Scientist: The target is a CoA-binding protein, with this sequence: MIMKFISTADSHLSSKNIAVAGVSKDLAKFGGKVFKNLKKRGYNVYPVNPKIEIFEGQKCFANIKDLPEDVELLVCVTPPSITEKLVKEAVDKGIKQIWLQPGAESQRAIELCEENEVSVLFNTCIMMNF

The starting nanobody, numbered sequentially along its chain, is: QVQLQESGGGLVQAGESLRLSCAASGGISSIKVMGWFRQAPGKEREFVASITARGYANYAMDFVKGRFTISRDNSKNTLYLQMNSLKPEDTAVYYCAAARNYLGLNRPEGWDYWGQGTQVTVSS

Colleague: Every structure here, like every gain, loss or tie, is a computational estimate rather than a measurement.

Scientist: The first trial is L103N, in the binder's CDR3. Is it a help, a hindrance or neither?

Colleague: A large predicted hindrance. Leucine rests against target E105 and Q107, whereas asparagine yields no reliable binding arrangement. The spot probably needs a nonpolar side chain.

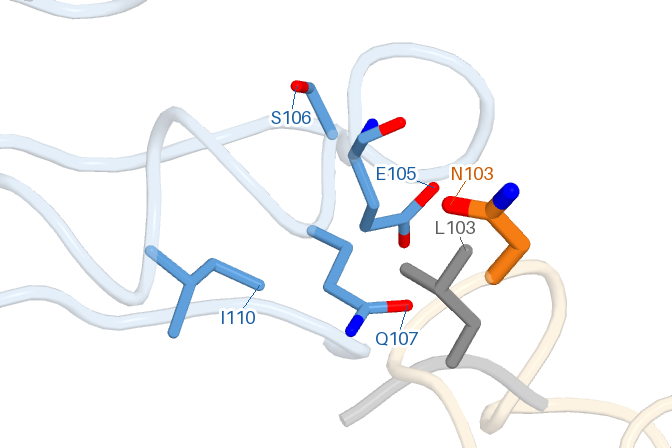
L103N beside target E105, S106, Q107 and I110, with the old side chain gray, the new one orange and target residues blue. Each close-up shows one of several predicted models, with close polar atoms joined by dashes; some don't hold up in repeat predictions, and the text doesn't count them.

Scientist: Should I51L, in CDR2, be considered a downgrade?

Colleague: No, a predicted upgrade, and it is carried forward. Both isomers touch target F5, but leucine's shape may seat the neighbors better. Binder A57 gains a backbone hydrogen bond with target T8, and binder Y59 and I70 bond to the backbone of F5, although binder N58 loses its bond to target F122.

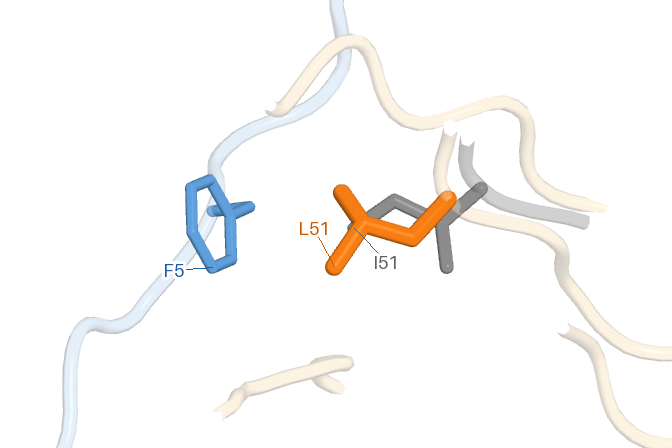
I51L with target F5.

Scientist: Is L105I, in CDR3, stronger or weaker than the best design so far?

Colleague: About on par in the predictions, so leucine stays. It only grazes target F122 and N123. Isoleucine sits more fully against F122, to no evident benefit.

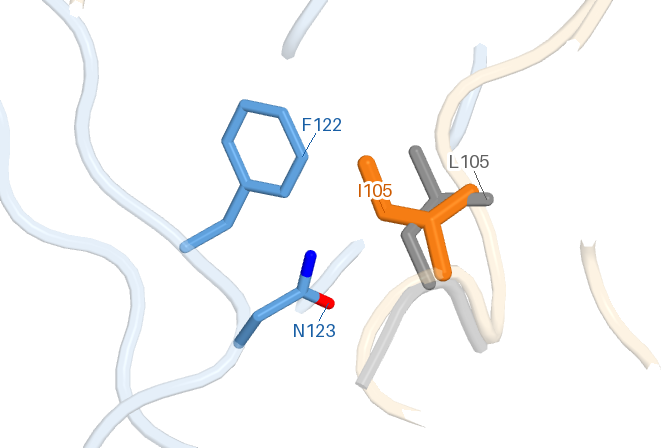
L105I with target F122 and N123.

Scientist: What is your verdict on A57V, in CDR2?

Colleague: A predicted hindrance. Like alanine, valine touches target F5 and bonds to T8 through its backbone, but the backbone-to-backbone bond with T8 disappears. So do the bonds from binder Y59 and I70 to F5, while binder N58 regains its bond to target F122. The added bulk may shift the chains without compensating for it.

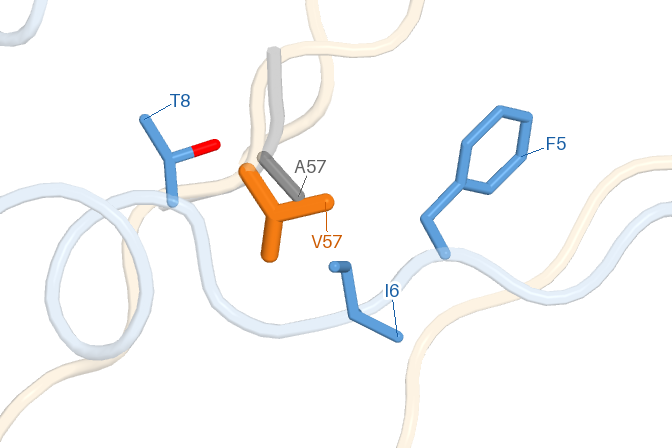
A57V with target F5, I6 and T8.

Scientist: Does T52P, also in CDR2, count as a downgrade?

Colleague: Yes, a large one is predicted. Threonine lies against target F122, and with proline no convincing complex forms in the model. Proline restricts the backbone and lacks an amide hydrogen, which could distort the loop.

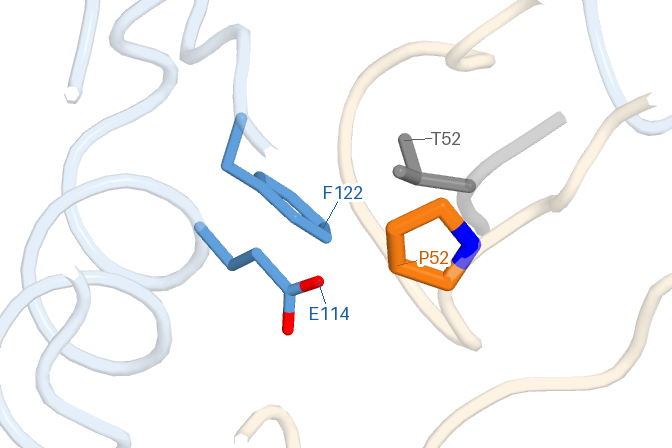
T52P with target E114 and F122.

Scientist: Does A57I bind more strongly or more weakly?

Colleague: Far more weakly, by prediction. The contacts change as they did with valine, including the lost backbone pairing with target T8. They don't explain the steeper drop, though isoleucine's greater size might.

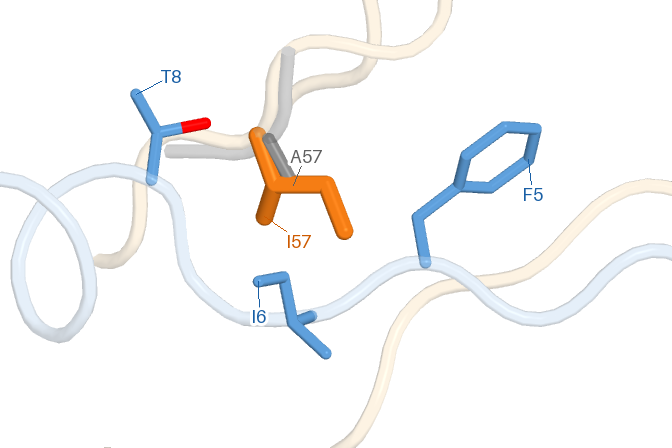
A57I with target F5, I6 and T8.

Scientist: Does G55V, in CDR2, help or hinder?

Colleague: It is predicted to hinder greatly. Glycine hardly reaches target F5. Valine contacts both M3 and F5, but binder R72 loses its contact with F5. Valine may crowd that area, or the loop may need backbone angles that glycine adopts easily.

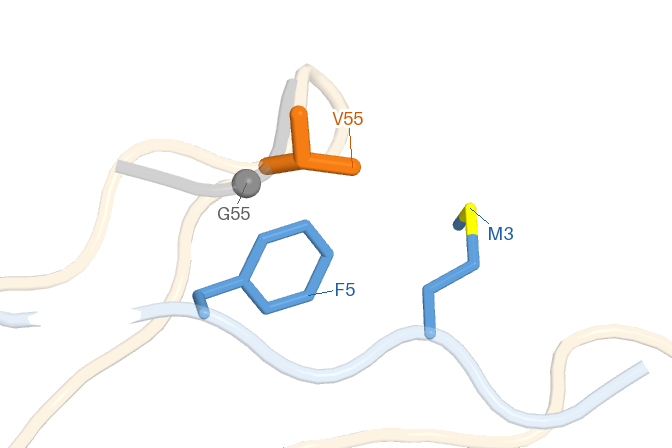
G55V with target M3 and F5.

Scientist: Would you call T52R a downgrade?

Colleague: Yes, a severe one in the predictions. Arginine keeps threonine's contact with target F122, forms a salt bridge with E114 and bonds to the backbone of V120. However, binder R54 switches its salt bridge from target E117 to E114, and binder Y56 loses touch with target E114 and V118. The long side chain seems to disrupt its neighbors.

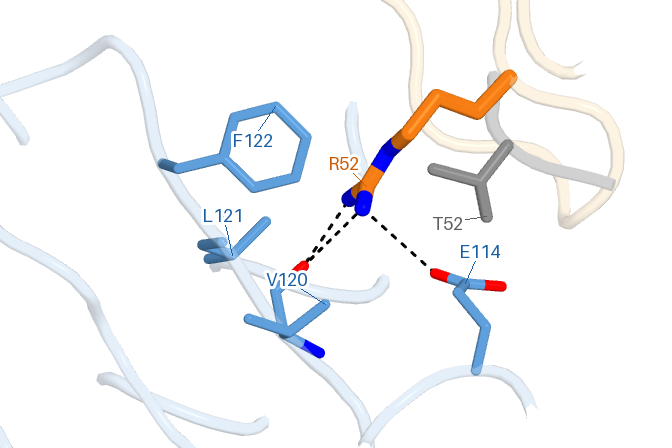
T52R with target E114, V120, L121 and F122.

Scientist: Is Y102K, in CDR3, a stronger or weaker binder?

Colleague: It is expected to be much weaker. Tyrosine nestles against target Q107, I110, E111 and F122, while its backbone bonds to Q107 and N123. Lysine gives no dependable placement despite the nearby glutamates, suggesting that charge cannot replace the ring.

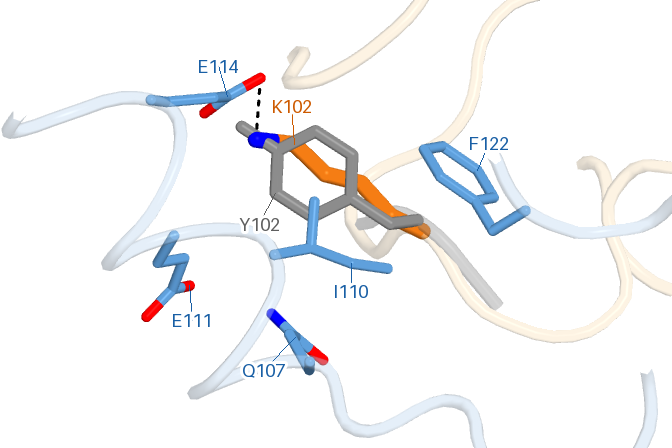
Y102K with target Q107, I110, E111, E114 and F122.

Scientist: Is N58R, in CDR2, a help or a hindrance?

Colleague: Neither, as modelled, so asparagine stays. It touches target L121. Arginine also reaches N123 and T124 and bonds to the backbones of F122 and N123, while binder N106 gains a bond to N123. The cost of immobilizing and desolvating arginine may cancel those gains.

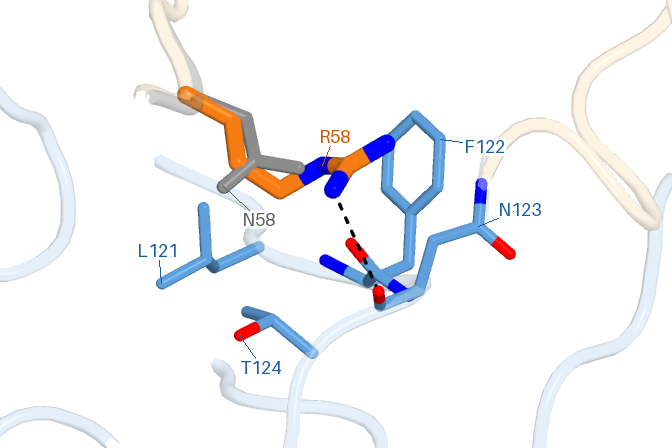
N58R with target L121, F122, N123 and T124.

Scientist: Is Y102V a step down from the best design so far?

Colleague: Yes, a long way down in the predictions, with no trustworthy complex. Valine is hydrophobic, but probably too small to cover target I110 and F122 as tyrosine does.

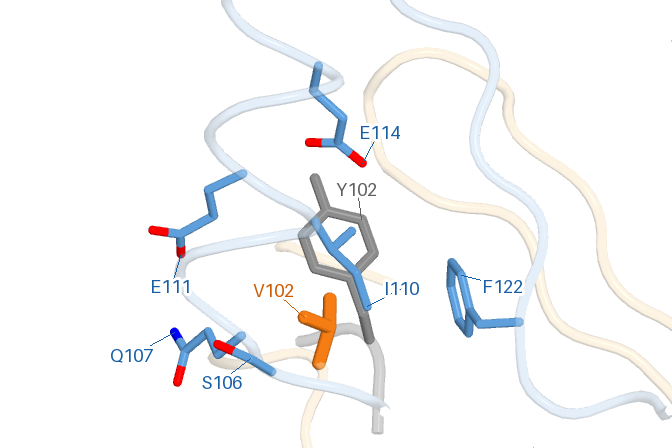
Y102V with target S106, Q107, I110, E111, E114 and F122.

Scientist: Does A57T come out stronger or weaker?

Colleague: Stronger in predicted binding, so it joins I51L. Threonine gives up alanine's contact with target F5 and its backbone pairing with T8, but keeps the bond from its backbone to T8's side chain. Its hydroxyl also bonds to both the backbone and side chain of T8. Elsewhere, hydrogen bonds shift as with valine, and binder S71 leaves target K4. Since valine is similarly shaped, the hydroxyl probably makes the difference.

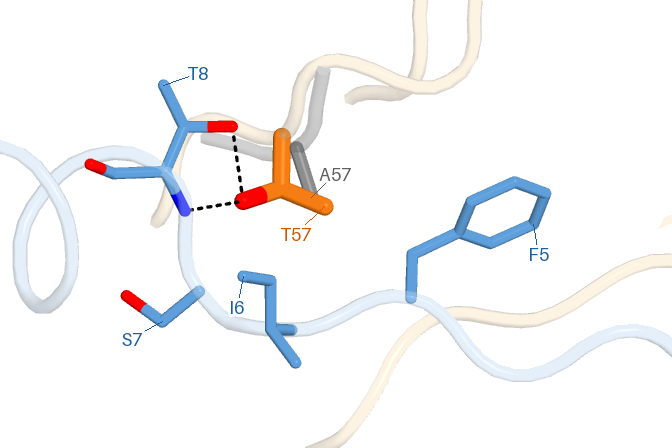
A57T with target F5, I6, S7 and T8.

Scientist: How do you judge Y102I: help, hindrance or neither?

Colleague: A major predicted hindrance. Tyrosine now touches target E114 too, whereas isoleucine leaves the binder's position uncertain. A larger aliphatic group apparently cannot stand in for the flat ring either.

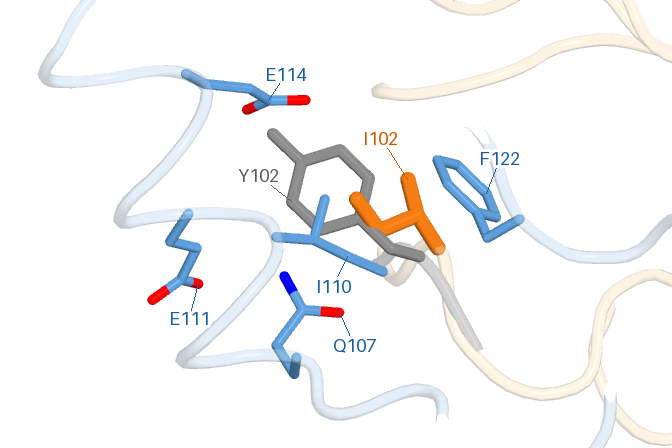
Y102I with target Q107, I110, E111, E114 and F122.

Scientist: Should we regard L103A as a downgrade?

Colleague: Yes, a big predicted one, with no reliable arrangement to replace leucine's fit against target E105 and Q107. Together with the asparagine result, this suggests that the position needs bulk as well as nonpolar character.

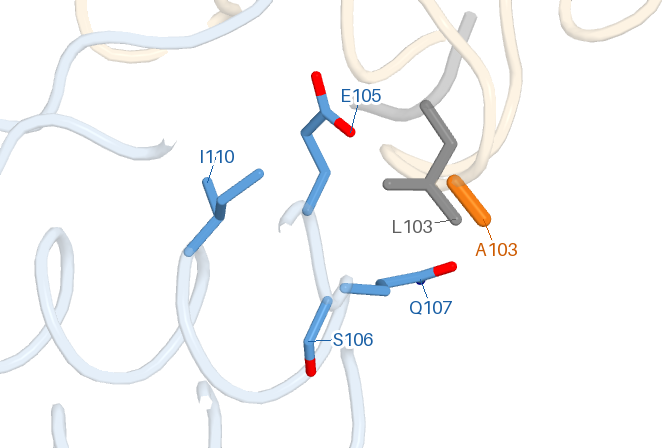
L103A with target E105, S106, Q107 and I110.

Scientist: Is Y102Q stronger or weaker than the best design so far?

Colleague: Far weaker, computationally, and again without a credible complex. Glutamine can form hydrogen bonds, but tyrosine makes its bonds here through the backbone. What is missing is probably the broad surface against target I110 and F122.

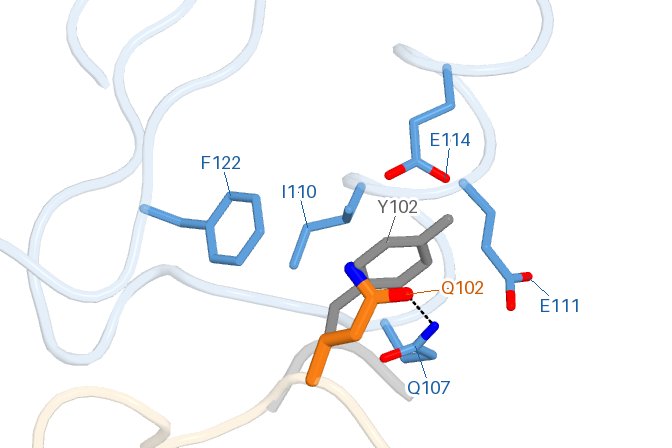
Y102Q with target Q107, I110, E111, E114 and F122.

Scientist: And your verdict on N101H, in CDR3?

Colleague: A predicted help, and it is kept. Asparagine and histidine both merely brush target Q107, so the contacts don't explain the gain.

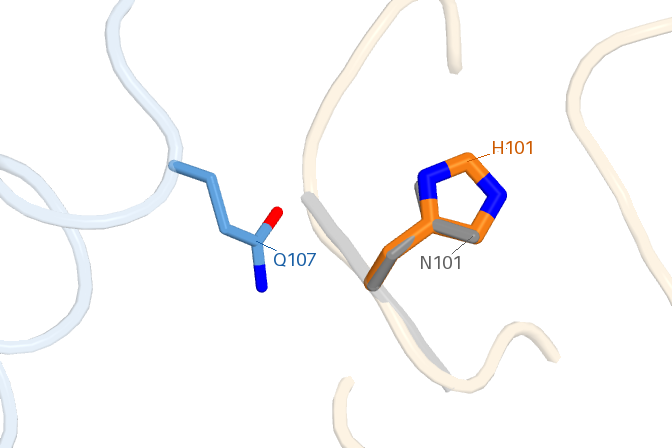
N101H with target Q107.

Scientist: Does L51Y amount to a downgrade?

Colleague: Yes, a large predicted downgrade. Leucine sits against target F5, but tyrosine holds no lasting contact with the target. Binder R72 loses its backbone bond with target M3 and its contact with F5, and binder D73 loses its bond to target M1. The ring may be too big, displacing the target's N-terminal segment from the framework.

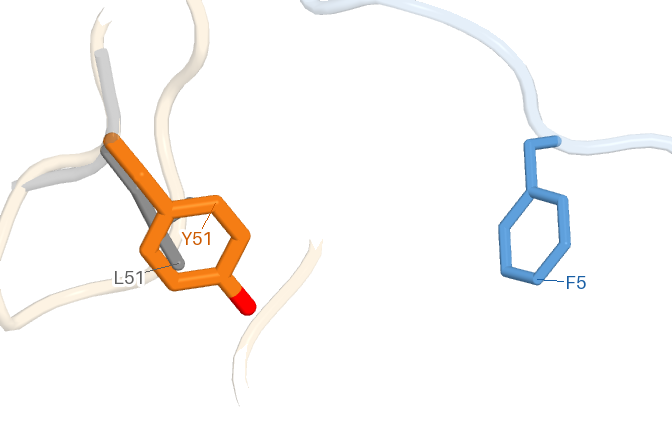
L51Y with target F5.

Scientist: Which design is best overall?

Colleague: I51L/A57T/N101H, which is predicted to be far better than the start and has a confidently modelled interface. Its sequence is: QVQLQESGGGLVQAGESLRLSCAASGGISSIKVMGWFRQAPGKEREFVASLTARGYTNYAMDFVKGRFTISRDNSKNTLYLQMNSLKPEDTAVYYCAAARHYLGLNRPEGWDYWGQGTQVTVSS

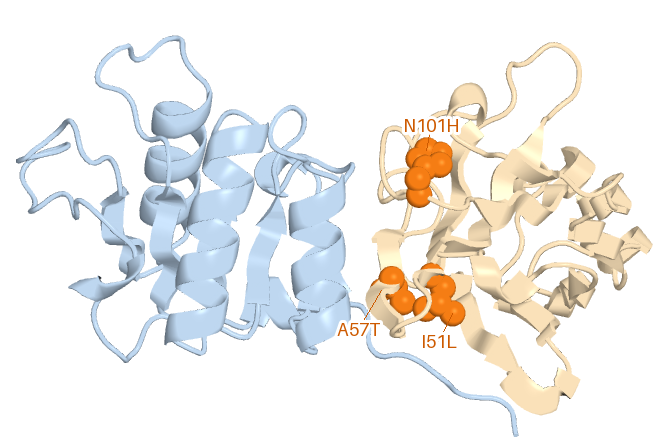
The final complex, with the target pale blue, the binder pale orange and the side chains that differ from the start as orange spheres.

Scientist: What does this target want from a binder?

Colleague: The predictions favor tyrosine at binder position 102, covering the target's helix around I110 and nearby F122, with leucine at 103 against target E105 and Q107. Histidine is preferred at 101, for unclear reasons.

In CDR2, they favor leucine at 51 against target F5, a compact threonine at 52 by target E114 and F122, glycine at 55, and threonine's hydroxyl at 57 for target T8. Binder R54 and Y56 add contacts around target E114 to S119, while framework R72 and D73 hold the target's N-terminus, though none of those was mutated.

The predictions argue against replacing binder Y102 or L103, and against tyrosine at 51, proline or arginine at 52, valine at 55, and branched nonpolar side chains at 57. Positions 58 and 105 tolerate the substitutions tried, but closer contact there brings no predicted gain.